The target is a LexA repressor DNA-binding domain-containing protein from Chloroflexota, possibly just one domain of it: MTTSMPRRMQPITRKVYIFVRDYIHDNRRSPTLREIGNACYISHTSVIRHLDKLEGMGWLEREPNMPRSMRLGDLAPDAD

The starting binder is a nanobody: QVQLQESGGGLVEAGGSLRLSCLGSGLLLSNYGMGWFRQAPGKEREFVASINPSGDRTNYADSVKGRFTISRDNAKNTVYLQMSSLKPEDTAVYYCAGTFWSFEIVWGQGTQVTVSS

The predicted pose of the binder on its target:
Amino acid sequence: MTTSMPRRMQPITRKVYIFVRDYIHDNRRSPTLREIGNACYISHTSVIRHLDKLEGMGWLEREPNMPRSMRLGDLAPDAD
Amino acid sequence: QVQLQESGGGLVEAGGSLRLSCLGSGLLLSNYGMGWFRQAPGKEREFVASINPSGDRTNYADSVKGRFTISRDNAKNTVYLQMSSLKPEDTAVYYCAGTFWSFEIVWGQGTQVTVSS
């Protein structure tokens, strides 16, 4: 069975990605989960879910159990 | 416009090898990171491997690390997945994908890989 082929990442997941990308660019370190939740107006649980989605699509990478270890993955879209 | 076409799938015995190819048309893949995903019947599509534009950085799902190798030949506008030590649980439709400057995800049509025991 062919599942639906998403053409775009969900809007809120993209918002999380853009915030993380821009934060890393501006600060040369990754944001905390709290900073992401505050900026994107979403709960801690939602932040975790969206970061899991971004990692699963290769848009973000992080080291297990290492705070502030997020980096852009190989499949991350170019900024614009 | 942008199209990705996978090839190289087939039926193979456990322990065997296959090389998948992903040919791009409509733009130069060399400007973008590319990846392979797979989907078994009744399961969610999962990440397999990714490669950056220049080809000097790669990432792999834990389930395939050490057995699969992603590579690219930018002169041929093609991305590869070399699969070795294949297991029945690797059976899936394999998709090539990229994310382009408009946050669009482009998927290929998929190529079936079937690993018999």

The site combines the target's helical residues R14, Y17, I18, G56 and M57 with loop residues that include M5, P6, G58, W59, E61, D74, L75 and P77. Numbering runs sequentially along each chain and follows no antibody scheme. All structures here are models, and all binding outcomes are computed from them, not measured. Each mutant is built on and compared with the reference, the best design so far, which at first is the starting nanobody.

What does N52S do in the binder's CDR2? N52 only grazes the target's D74. Predicted affinity increases, and the mutant becomes the reference. Serine grazes D74 too, while the binder's W107 loses a hydrogen bond to the backbone of target P6. A smaller side chain may fit more easily here, but the contacts do not explain the gain.

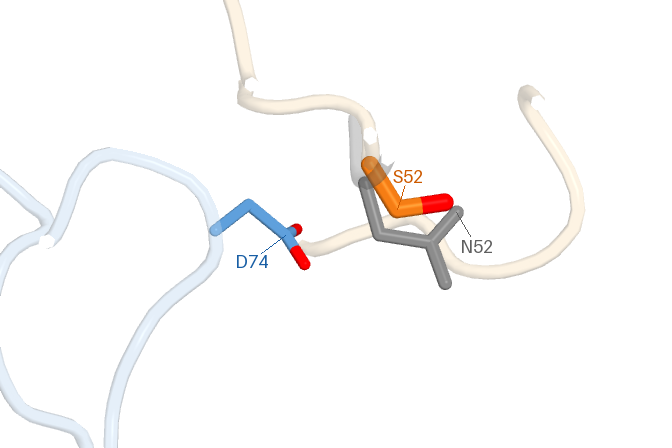
N52S beside target D74, with the old side chain in gray, the new one in orange and target residues in blue. Only one of the repeated predictions is pictured each time, with dashes for its possible hydrogen bonds; the text counts only contacts that most of the models share.

How do M34Q and F103Y fare together? M34, in CDR1, brushes the target's L75, while F103, in CDR3, packs against target R14, Y17, I18, W59 and P77. The pair comes out far behind in the prediction, with no dependable model of the complex. Both edits add polarity to a hydrophobic side chain, and this mutant cannot tell their effects apart.

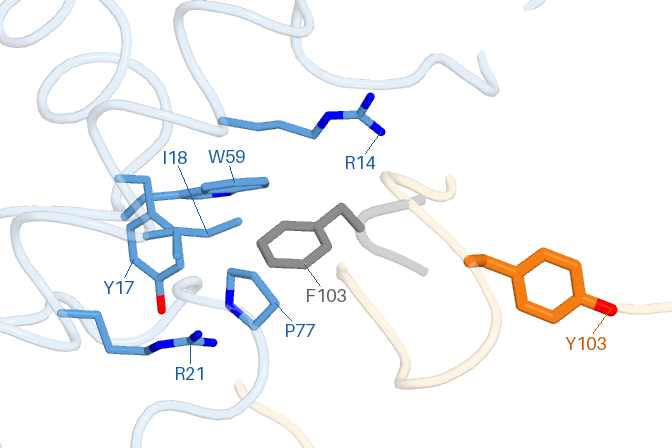
F103Y overlaid on the reference pose, with target R14, Y17, I18, W59 and P77.

What happens with I105M in CDR3? I105 lies against the target's R7, M57 and W59 and shares a backbone hydrogen bond with R7. Predicted affinity is about unchanged, so the reference stays. Methionine keeps M57 and W59 but lets go of R7, and the binder's T99 and W107 lose packing on target W59 and M57, respectively. Either hydrophobic side chain seems to serve.

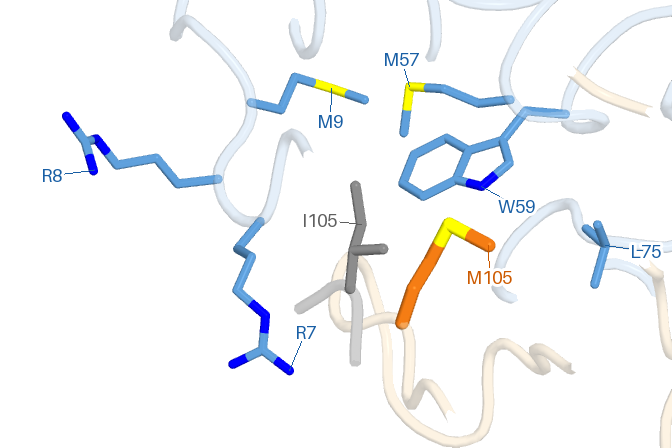
I105M with target R7, M57, W59 and L75.

What is the effect of G35E? The binder's G35 makes only glancing contact with the target's L75. The edit is computed to be strongly unfavorable, and no reliable pose emerges. Glutamate probably forces both bulk and charge into a tight space beside a hydrophobic leucine.

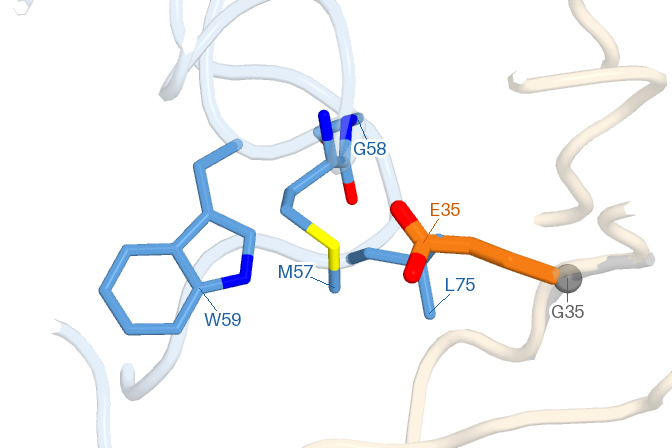
G35E overlaid on the reference pose, with target M57, G58, W59 and L75.

And E104Y, in CDR3? E104 forms a salt bridge with the target's R8 in the starting design, but in the reference it merely skims target P6 and R7. Predicted affinity decreases sharply, and the binder cannot be placed with confidence. Such light contacts do not account for this, though the negative charge may complement the nearby target arginines or help shape the loop.

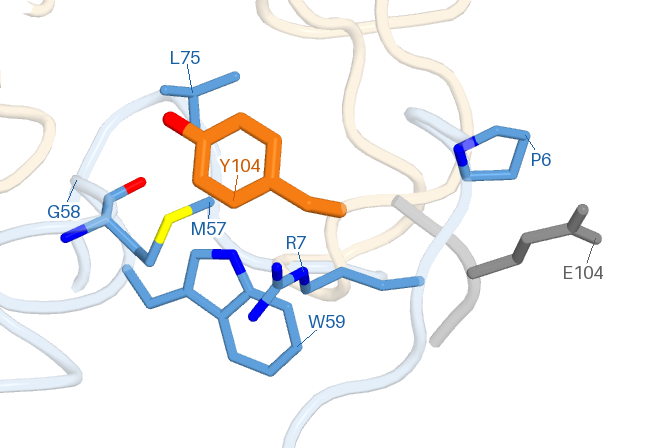
E104Y overlaid on the reference pose, with target P6, R7, M57 and W59.

What comes of pairing S50I with E104L? S50, in CDR2, hydrogen-bonds to the target's D74 and packs against D74 and L75, while E104 skims target P6 and R7. The combination is expected to hurt badly and yields no trustworthy pose. Isoleucine cannot supply the serine's hydrogen bond and leucine removes a charge, so either or both could be responsible.

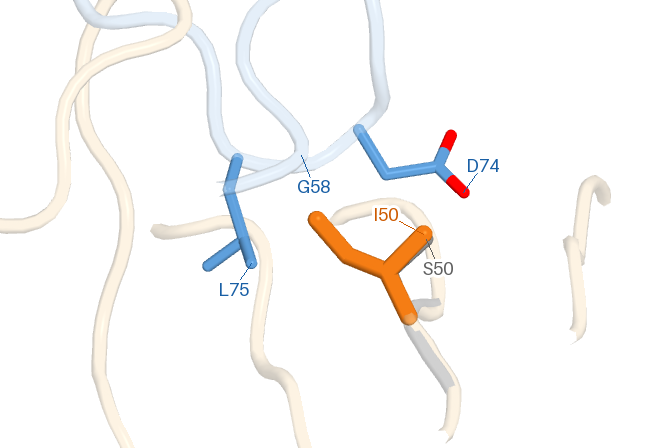
S50I overlaid on the reference pose, with target G58, D74 and L75.

What does F103Y do alone? The binder's F103 sits among the target's R14, Y17, I18, W59 and P77. This mutant falls far behind in the prediction, with no convincing pose. The edit is therefore enough for a large predicted loss without M34Q, whose own effect remains unknown. Tyrosine adds just a hydroxyl, which suggests a snug pocket with no room or partner for that group.

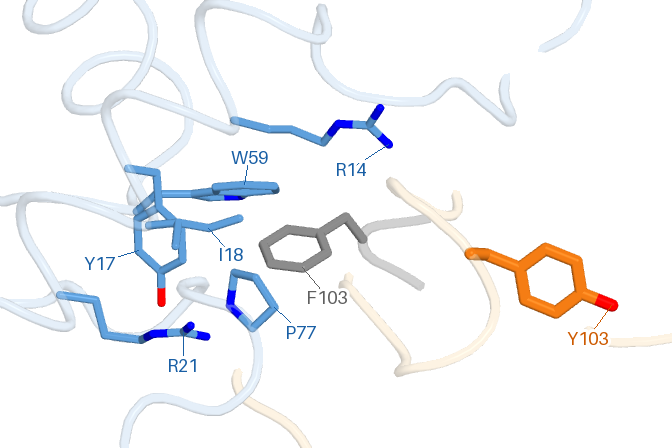
F103Y overlaid on the reference pose, with target R14, Y17, I18, W59 and P77.

How does W101F combine with I105M? In CDR3, W101 has no lasting contact with the target, whereas I105 meets target R7, M57 and W59. The pair is computed to be favorable, and both edits enter the reference. F101 makes no lasting contact either, and M105 gives up R7 but packs against M57, W59 and L75. The binder's I51 gains a backbone hydrogen bond to target D74, and its W107 loses contact with target M57. Since I105M alone was neutral, W101F probably contributes, by itself or with the methionine, perhaps through the shape of the loop.

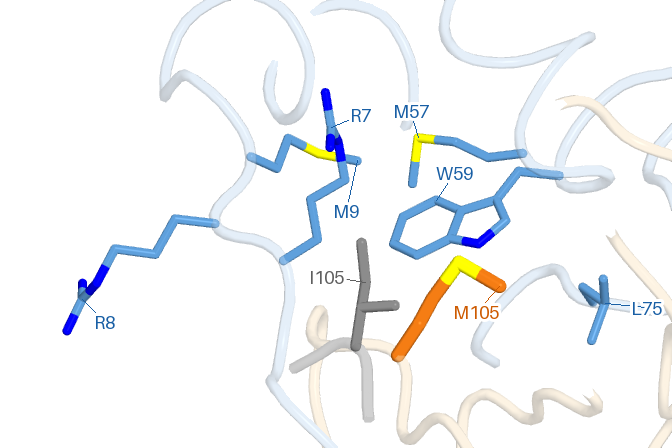
I105M with target R7, M57, W59 and L75.

What about G35L? The binder's G35 still lies just within reach of the target's L75. Predicted affinity drops steeply, leaving no dependable pose. Hydrophobic leucine fares as poorly as charged glutamate did, so size is the likelier problem: there may be room only for glycine.

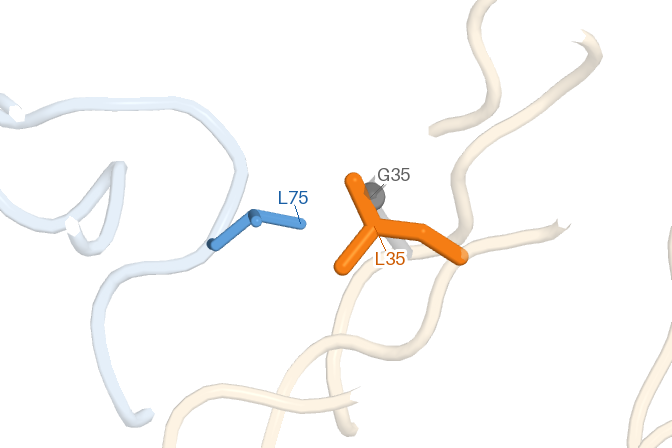
G35L beside target L75.

How does S52R change things? The binder's S52 lightly touches the target's D74. The mutant comes out behind in the prediction and is set aside. Arginine packs against D74 and forms a salt bridge with it, but the binder's I51 loses its backbone hydrogen bond to D74, and its N59 loses contact with target E61. The long side chain may disturb CDR2 by more than an exposed salt bridge can repay.

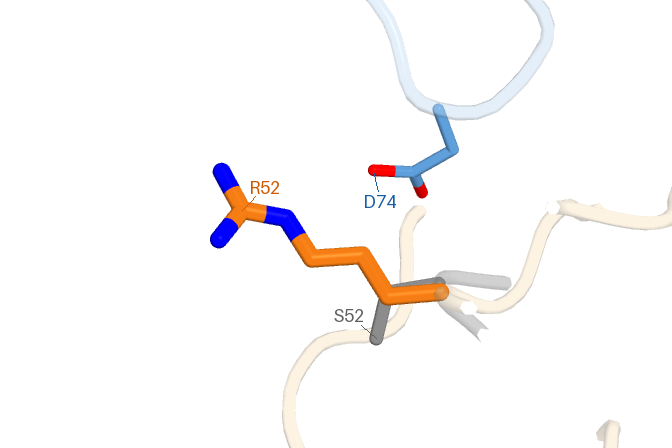
S52R beside target D74.

Where does M105F lead? The binder's M105 rests on the target's M57, W59 and L75. The prediction is essentially level, and methionine stays. Phenylalanine keeps all three contacts and adds target M5, while the binder's F47 loses its packing on target G56 and its T99 loses a hydrogen bond to target W59. Gains and losses may cancel on a patch that accepts several hydrophobic shapes.

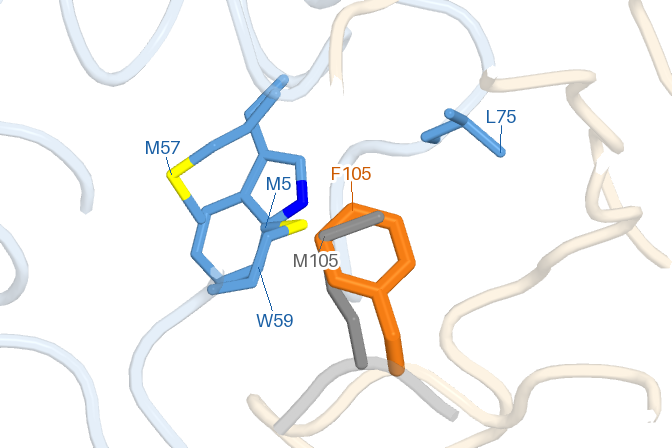
M105F with target M5, M57, W59 and L75.

What follows from S102G in CDR3? S102 has no persistent contact with the target. The edit is expected to help, and it joins the reference. Glycine brushes the target's P77 and A79, although the binder's T99 loses both its hydrogen bond and its packing with target W59. Glycine allows backbone angles that other residues resist, which may let the loop settle better around the binder's F103.

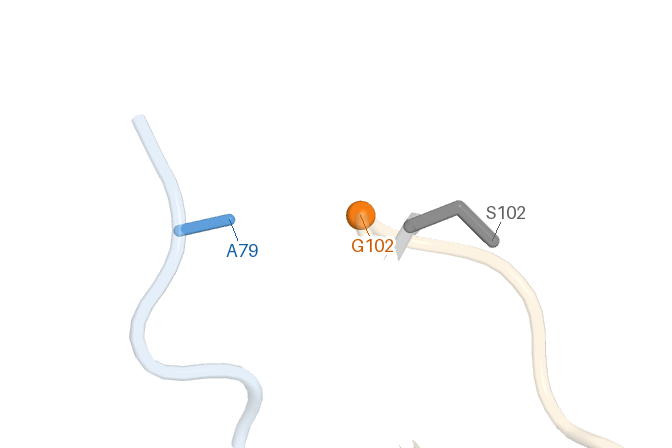
S102G beside target A79.

How does G102N compare? The binder's G102 just reaches the target's P77 and A79. Predicted affinity decreases by a wide margin. Asparagine holds no steady contact, and the binder's F103 loses its packing against target D80. With glycine ahead of both serine and asparagine, this position seems to need flexibility or a close approach.

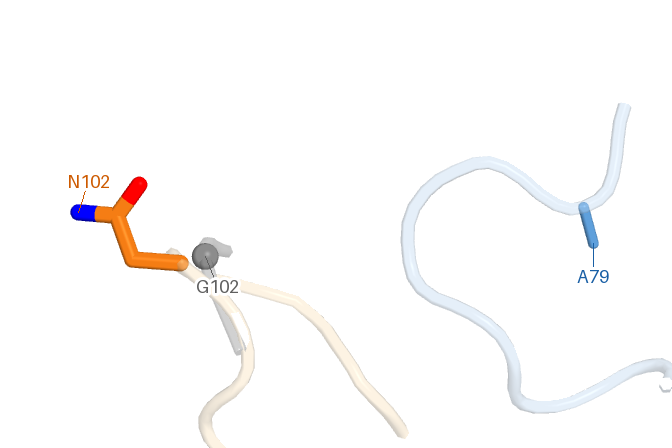
G102N beside target A79.

What does G33L do in CDR1? G33 grazes the target's D74 and L75. The edit is computed to be highly unfavorable, and the models offer no reliable pose. As at binder position 35, a glycine's faint contact may mean that the target passes too close for a large side chain.

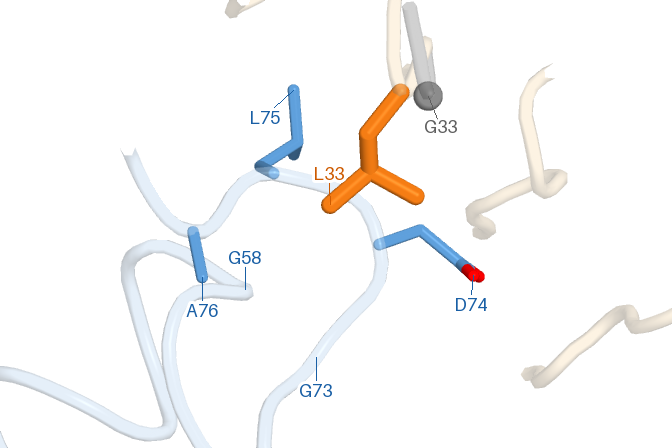
G33L overlaid on the reference pose, with target G73, D74, L75 and A76.

And E104V? In the current reference, the binder's E104 has no consistent contact with the target. Valine is expected to hurt severely, and no credible pose is found. Tyrosine, valine and leucine (the last alongside S50I) all remove the charge, and all fare poorly. Longer-range attraction or an effect on loop shape is plausible, but the contacts give no explanation.

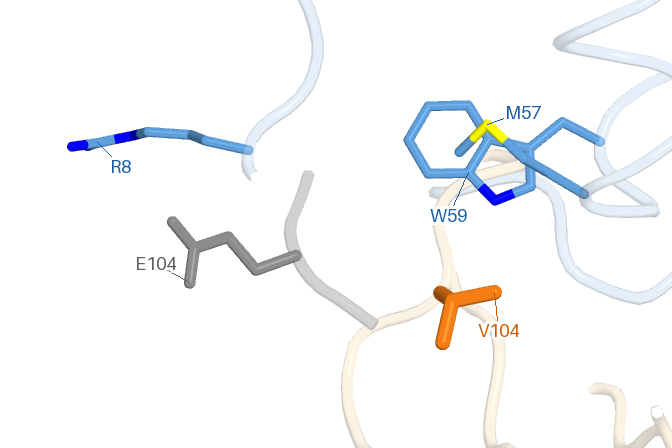
E104V overlaid on the reference pose, with target R8, M57 and W59.

What is the result of S50N? The binder's S50 packs against the target's D74 and hydrogen-bonds to it. The mutant lands far behind in the prediction, without a dependable pose. Asparagine can also donate hydrogen bonds, so polarity alone appears insufficient, and serine's small size and short reach probably matter.

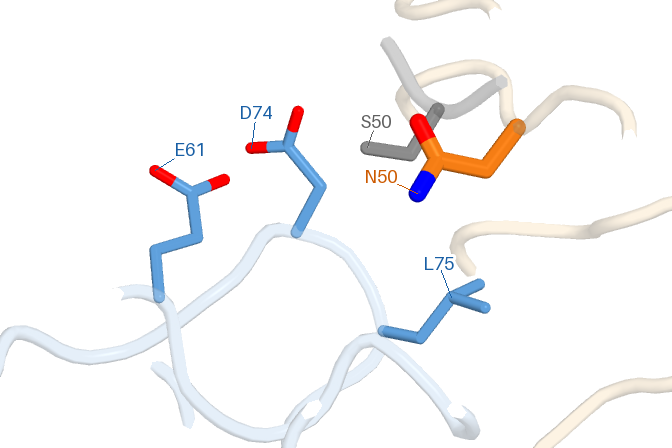
S50N with target E61, D74 and L75.

The best design overall carries N52S, W101F, S102G and I105M: QVQLQESGGGLVEAGGSLRLSCLGSGLLLSNYGMGWFRQAPGKEREFVASISPSGDRTNYADSVKGRFTISRDNAKNTVYLQMSSLKPEDTAVYYCAGTFFGFEMVWGQGTQVTVSS

It comes out far ahead of the starting nanobody in the prediction, and its modeled interface is moderately confident.

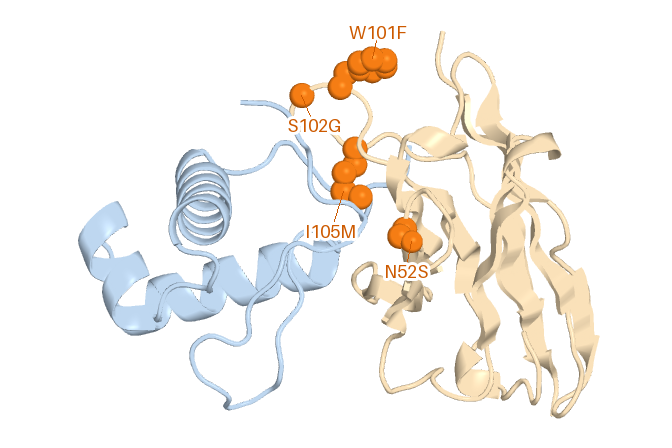
The whole final complex, with the target in pale blue, the binder in pale orange and the side chains that differ from the start as orange spheres.

What does this target want from a binder? The predictions favor a hydrophobic center, with the binder's F103 set among target R14, Y17, I18, W59 and P77. Binder position 105 covers target M57 and W59, and isoleucine, methionine and phenylalanine do about equally well there. The framework adds packing that was never varied: binder F37 on target M57 and L75, F47 on G56 and G58, and W107 on M5 and P6.

At the polar edge, the target's D74 takes hydrogen bonds from the binder's S50 and the backbone of its I51. The binder's R57 forms salt bridges with target D74 and E61, despite lying near the like-charged target R71, and the binder's T99 bonds to the backbone of target L75.

Elsewhere in the binder, the predictions favor serine at 50 and 52, glycine at 33, 35 and 102, glutamate at 104, and phenylalanine at 101 in company with M105. They argue against a hydroxyl on F103, an uncharged replacement for E104, and extra bulk at the serines and glycines, even when it brings a new salt bridge.